Reshaping a nanobody against a CheW-like domain

The starting design is a 125-residue nanobody set against a bacterial CheW-like domain-containing protein. All structures and changes in binding described here come from computation, and none has been confirmed by measurement.

Target: MQEETKVTVIRISKRLFAVEIKFIREVLPLPKVTRLPNVEPQFYGVFNLRGRIIPLVDIAPVLGLGKQKVEDDFFVVICEVNGKISGLLTEKVLDMRILESELLRIPENDIEENMLPFISSVYKKGKSEPIFVLDMTAVFESSELNKYRFE

Starting nanobody: QVQLVETGGGLVQAGGSLRLSCAASGRLFSMSNMAWFRQAPGTEREFVALITWEGKTKYADSVKGRFVISRDNDKNMAYLQMNSLKSEDTAIYYCGANMRFDYDGLDQEDEYYYWGQGTQVTVSS

Structure prediction before any mutation:
């Protein structure tokens, strides 16, 4: 039968994105962050989550959308992909839902070119705002997020 | 954000029943795991019951078979039905919430980010 796609829907730079729940470990309000000086805009800082140091990243620059203005009411979506863990900064977490597979479409050239490598599908239901399903492996393996890990 | 308010506490005779309610504000209730903890004077908060956002439940051994946790996502409510109450159930009952998707350790109080103010349950003999 049709495969279930369970996601958490988040807002980044006025657009809706979906993260598949299988990659999510935790959603929490923005904690007290140790900021990282002199780094690329996608690297915001780190925080201690129960003894584990978690890097906080803004993926908006990775998607070609410009740096988010991080506010005190932001959320962090803690994701783990192939043993790599990072918290994604988001201005808003909307809900958790199941995306009907018949409403998922392959991304076309009508989405922003810089986003295309990081979107696995686009969800559209009637006249609602589209939801871009993130390819979390592509995001976590992007050169932008791995710039400092290979030094 | 999630704000939690407990209601339904009070004085009840041993053997009686009481239903606690936890009202949550905000859109994130359906993503939240909900738990009840209790604290008697001079003790640490102890786990009572939890219900995950998917509806899975767990109970402390001391309440198993007597207490039932449930949730109503349409009303943003979690409930604790307490039956066959005993004097040792006397405590302040707290509702807690988190948005963990890994369910290990959800019976630990430090896994919860949001707490209500508590409601007193007193069981008289």
């Amino acid at each position: 039968m049709q495969e279930e796609t369970k996601v958490t829907v988040i807002r980044i730079s006025k657009r809706l994105f979906a993260v598949e729940i299988k990659f999510i470990r935790e959603v929490l309000p923005l904690p007290k962050v140790t900021r990282l000086p002199n780094v690329e805009p996608q690297f915001y800082g780190v925080f201690n989550l129960r003894g584990r140091i978690i890097p906080l990243v803004d993926i908006a620059p990775v998607l070609g959308l410009g740096k988010q203005k991080v506010e005190d009411d932001f959320f962090v979506v803690i994701c783990e992909v192939n043993g790599k863990i990072s918290g994604l900064l988001t201005e808003k977490v909307l809900d958790m839902r199941i995306l009907e597979s018949e409403l998922l479409r392959i991304p076309e050239n009508d989405i922003e070119e810089n986003m295309l490598p990081f979107i696995s599908s686009v969800y559209k239901k009637g006249k609602s705002e589209p939801i871009f399903v993130l390819d979390m492996t592509a995001v976590f393996e992007s050169s932008e997020l791995n710039k400092y890990r290979f030094e | 954000q999630v704000q939690l308010v407990e209601t339904g506490g009070g004085l009840v005779q041993a053997g009686g029943s009481l239903r606690l309610s936890c009202a949550a504000s905000g859109r994130l209730f359906s993503m939240s795991n909900m738990a009840w903890f209790r604290q008697a004077p001079g003790t640490e908060r102890e786990f009572v019951a939890l219900i995950t956002w998917e509806g899975k439940t767990k109970y402390a051994d001391s309440v198993k078979g007597r207490f039932v946790i449930s949730r109503d996502n349409d009303k943003n409510m979690a409930y604790l039905q307490m039956n066959s109450l005993k004097s040792e159930d006397t405590a302040i009952y707290y509702c807690g919430a988190n948005m963990r998707f890994d369910y290990d350790g959800l019976d630990q109080e430090d896994e919860y980010y949001y707490w209500g103010q508590g409601t007193q349950v007193t069981v008289s003999s």

Numbering runs sequentially along each chain and follows no antibody scheme. The nanobody's CDR3 lies along a target strand, with M99 and F101 making backbone hydrogen bonds to target V27 and R25. Binder R100 and E111 form salt bridges with target E26 and R50, while Y113 and Y114 cover target L28 and P29. From CDR1, L28 and M31 reach target F75, V93, D95 and M96. Every swap is in the nanobody, and each variant is built on and compared with the best design so far, the reference.

Problem: What does R100H+F101L+E111P do?

Solution: It ranks far worse, and no reliable pose emerges. The swaps remove the salt bridges to target E26 and R50 and shrink the side chain lying against target I21, I24 and M96. Their effects cannot be separated.

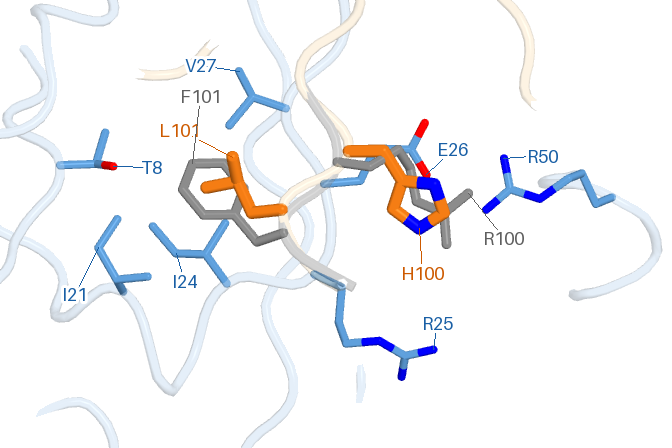
F101L and R100H near target I21, I24, E26 and R50, with old side chains gray, new ones orange and target residues blue. In every panel, a dashed line is a polar contact in that particular model; the discussion ignores those that don't recur across predictions.

Problem: How does R100W+F101Q+E111D fare?

Solution: Predicted affinity decreases sharply, and the placement is uncertain. D111 keeps its charge, but position 100 loses its own, and polar glutamine may be a poor substitute for F101 among the target's hydrophobic residues.

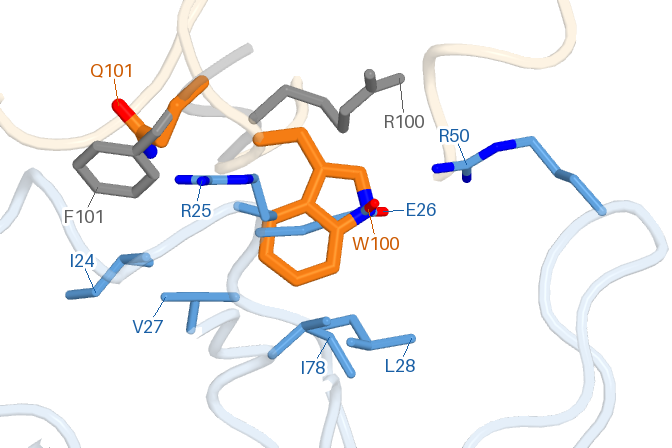
F101Q and R100W, laid onto the reference pose, near target I24, R25, E26 and R50.

Problem: What about R100S+F101Y+Y113R?

Solution: This variant ranks far lower, with no trustworthy pose. It removes R100's salt bridge, adds a hydroxyl to F101, and replaces the ring against target L28 with a charged chain. Any of these could contribute.

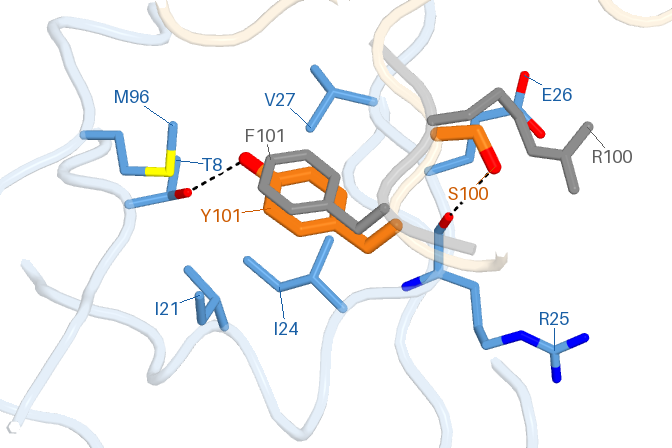
F101Y and R100S near target T8, I21, I24 and E26.

Problem: What happens with E111Y alone?

Solution: It is predicted to bind far better and becomes the reference. Glutamate formed a salt bridge with target R50; tyrosine gives that up but still rests against the arginine. An aromatic face can pair well with arginine and costs less to strip of water than a carboxylate, which may explain the gain.

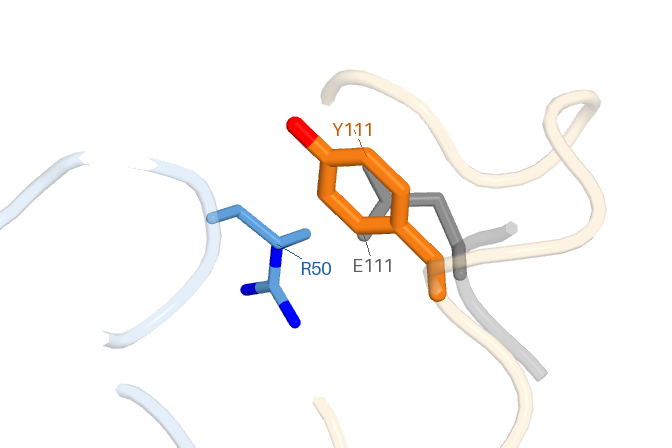
E111Y beside target R50.

Problem: How does M99L compare?

Solution: It ranks worse and is dropped. Leucine keeps methionine's backbone hydrogen bond and side-chain contact with target V27, although binder Y113 no longer lies against target E26. The contacts do not clearly explain the decline.

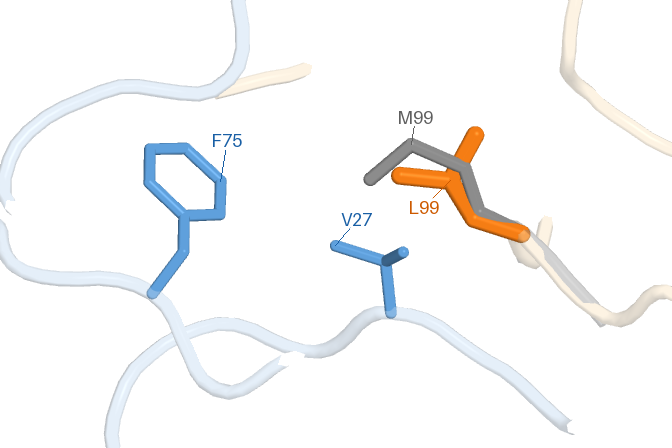
M99L near target V27 and F75.

Problem: What comes of L28V+M31R+F101Y?

Solution: Predicted affinity falls a long way. Binder V28 loses leucine's hold on target F75 and V93, and R31 keeps only M96 of methionine's partners. Y101 hydrogen-bonds to target T8 and touches V27 but leaves M96, while binder S30 gains a hydrogen bond to target D95. The new bonds apparently cannot make up for the lost hydrophobic contact.

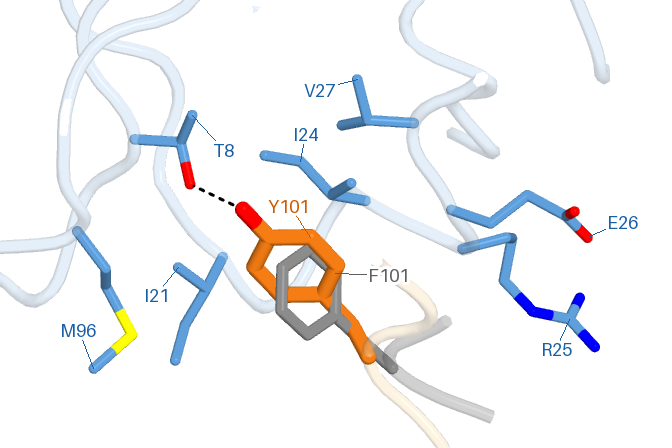
F101Y among target T8, I21, I24, R25 and V27.

Problem: Where does L28M+S30Y+Y114L land?

Solution: It ranks lower. Y30 hydrogen-bonds to target D95, where serine only grazed M96. However, binder M28 keeps target F75 without V93, and L114 gives up tyrosine's contact with target P29. Again, a polar gain may be outweighed by lost packing.

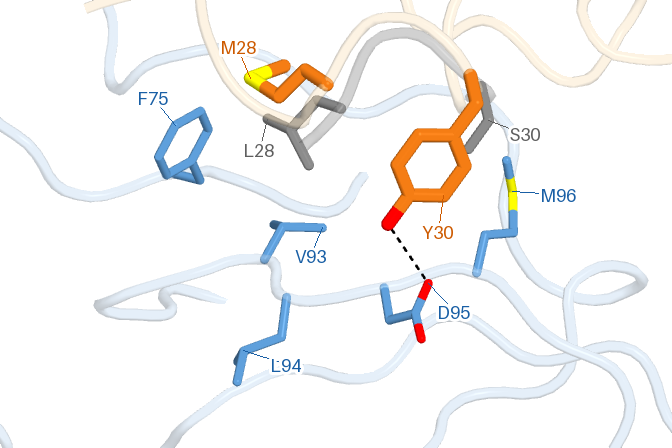
L28M and S30Y near target F75, V93, D95 and M96.

Problem: What is the effect of R100S+Y111E+Y113H?

Solution: The variant is predicted to bind far worse. S100 loses the salt bridge to target E26, while H113 keeps tyrosine's hydrogen bond to it. E111 regains its salt bridge with target R50 but also sits near the like-charged E26. Undoing E111Y probably accounts for some of the loss.

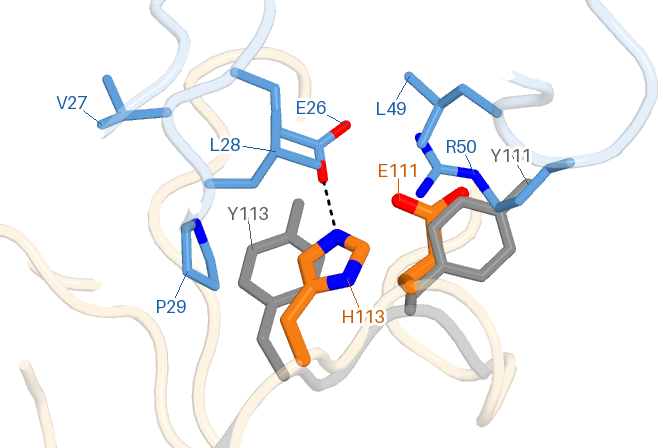
Y113H and Y111E near target E26, L28, P29 and R50.

Problem: How does M31I+R100E+Y114M turn out?

Solution: It ranks far worse, without a dependable pose. If the nanobody stayed put, E100 would face target E26 with the same charge. The methionine against target V93 and M96 and the ring against target P29 also go, so the cause is unresolved.

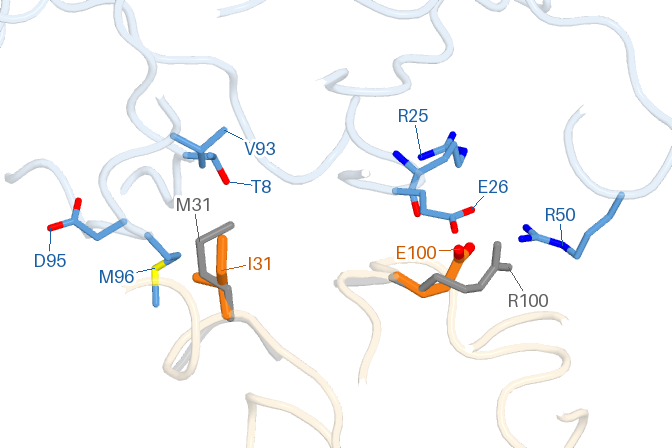
R100E and M31I near target E26, R50, V93 and M96.

Problem: What does S30L+M31E change?

Solution: Predicted affinity decreases. L30 finds no lasting partner. E31 hydrogen-bonds to the backbone of target M96, but loses methionine's contact with V93 and puts an acid beside target D95, plausibly an unfavorable pairing. Binder L28 also slips off target F75.

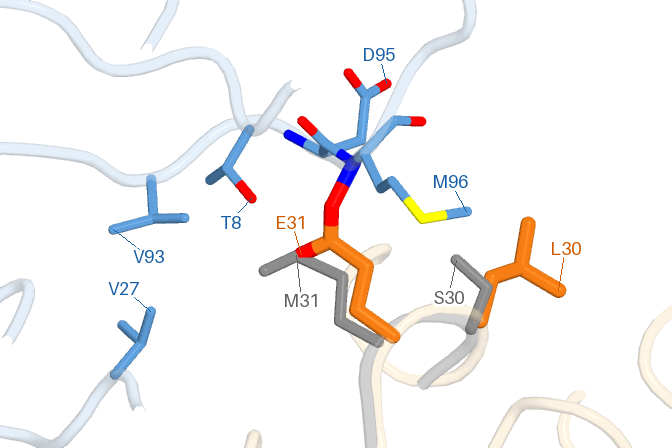
M31E and S30L near target V93, D95 and M96.

Problem: What follows from D102Q+Y114W?

Solution: This variant ranks higher, and both swaps join the reference. Q102 trades aspartate's salt bridge with target R25 for close contact with that residue. W114 keeps target P29 and extends to F75, while binder Y113 gains a hydrogen bond to target R50 and loses some contact with E26. The broader ring may cover the hydrophobic patch better, though neither swap is tested alone.

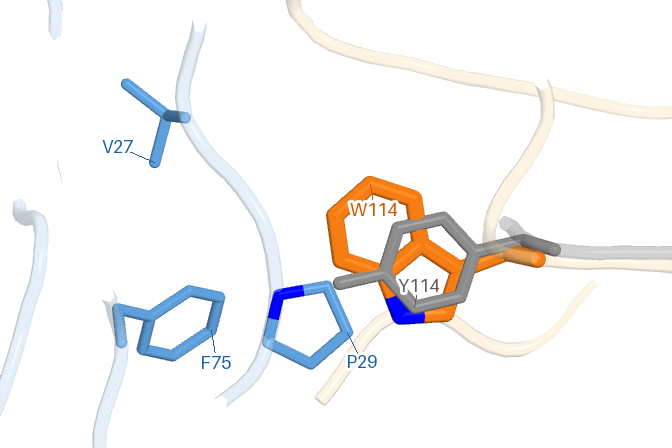
Y114W near target V27, P29 and F75.

Problem: How does W53M+R100N+Y113F do?

Solution: It is predicted to bind better and becomes the new reference. M53, in CDR2, only brushes target M96, which tryptophan lay against. N100 loses the salt bridge to target E26 but removes a positive charge near target R25 and R50. F113 sheds tyrosine's hydrogen bonds while staying on target L28 and P29, and binder W114 now reaches target L28 too. Less repulsion and better packing could both contribute.

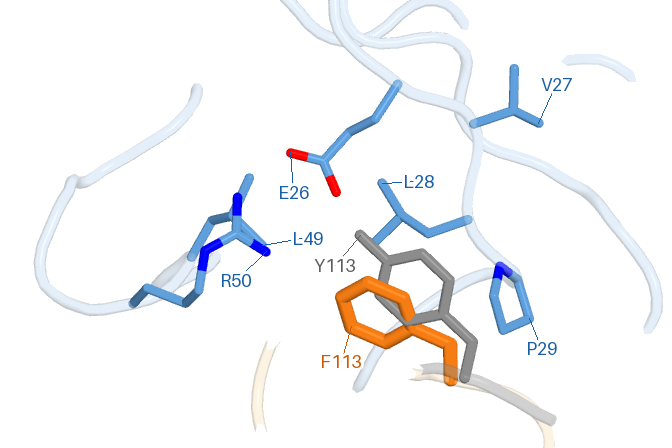
Y113F near target E26, L28, P29 and R50.

Problem: What results from N100S+Q102D+F113Y?

Solution: It ranks worse. S100 contacts target E26 more than asparagine did, Y113 recovers its hydrogen bonds to target E26 and R50, and binder F101 adds contact with target R25 and M96. But D102 loses glutamine's hydrogen bond to the target I24 backbone and most of its contact with R25, and binder W114 leaves target L28. Those losses may matter more.

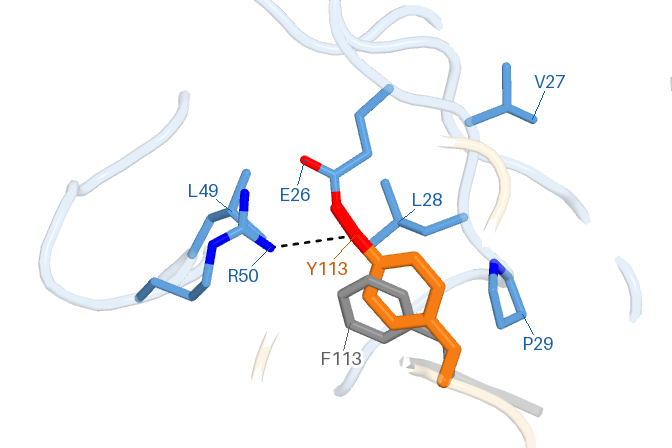
F113Y near target E26, L28, P29 and R50.

Problem: What happens with Q102Y+F113Q?

Solution: Predicted affinity decreases steeply, and no pose is convincing. The glutamine that bonded to target I24 becomes a bulky ring, and the ring against target L28 and P29 becomes a polar amide. Either could be responsible.

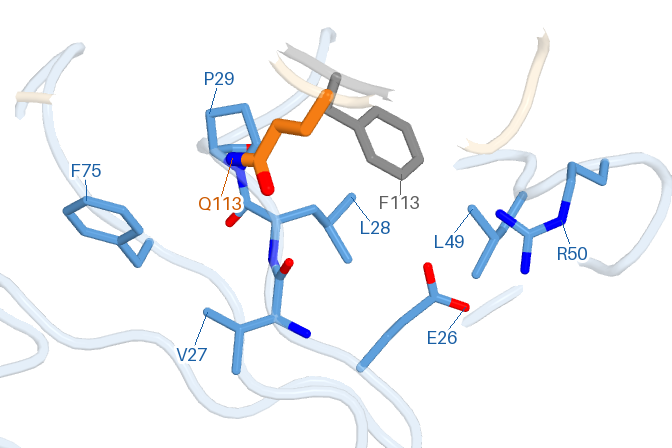
F113Q, laid onto the reference pose, near target E26, L28 and P29.

Problem: How does M99D+F101W fare?

Solution: It ranks far lower, and its placement is unreliable. Both positions made backbone hydrogen bonds to the target strand. Aspartate would bring a charge against target V27, and tryptophan might crowd target I21 and I24.

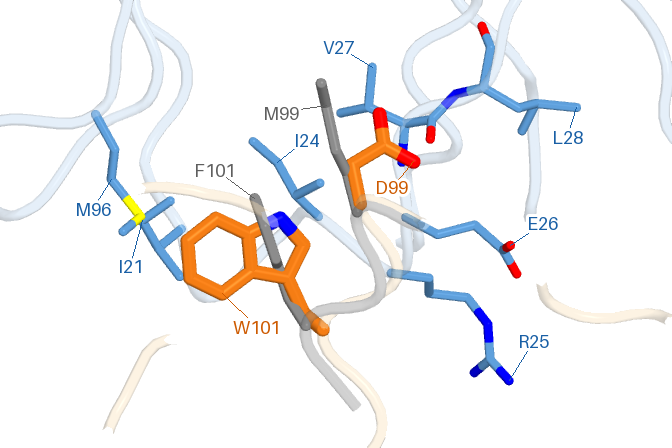
F101W and M99D, laid onto the reference pose, near target I21, I24, R25 and V27.

The best design overall is therefore W53M+R100N+D102Q+E111Y+Y113F+Y114W. It ranks far better than the start, and its interface is predicted with confidence.

Final nanobody: QVQLVETGGGLVQAGGSLRLSCAASGRLFSMSNMAWFRQAPGTEREFVALITMEGKTKYADSVKGRFVISRDNDKNMAYLQMNSLKSEDTAIYYCGANMNFQYDGLDQEDYYFWWGQGTQVTVSS

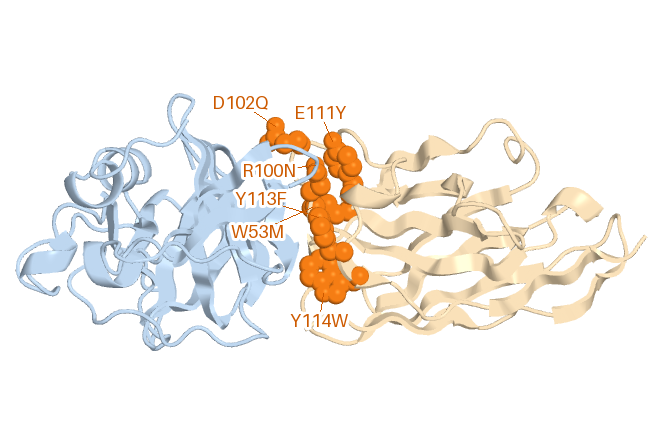
The final complex, with the target pale blue, the nanobody pale orange and side chains that differ from the start as orange spheres.

For this target, the predictions favor a CDR3 held to the R25–V27 strand by backbone hydrogen bonds and flanked by hydrophobic contact. Methionine at binder 99 covers target V27, and phenylalanine at 101 covers I21 and I24. Every variant replacing F101 ranks far worse, though always alongside other swaps. In CDR1, L28 and M31 are best left covering target F75, V93 and M96.

The clearest single preference is tyrosine over glutamate at binder 111, against target R50. Evidence from combined swaps also favors neutral amides at 100 and 102, and phenylalanine at 113 with tryptophan at 114 over target L28, P29 and F75. The predictions argue against putting acids beside target E26 or D95, and against giving up hydrophobic or aromatic contact for an extra hydrogen bond or salt bridge.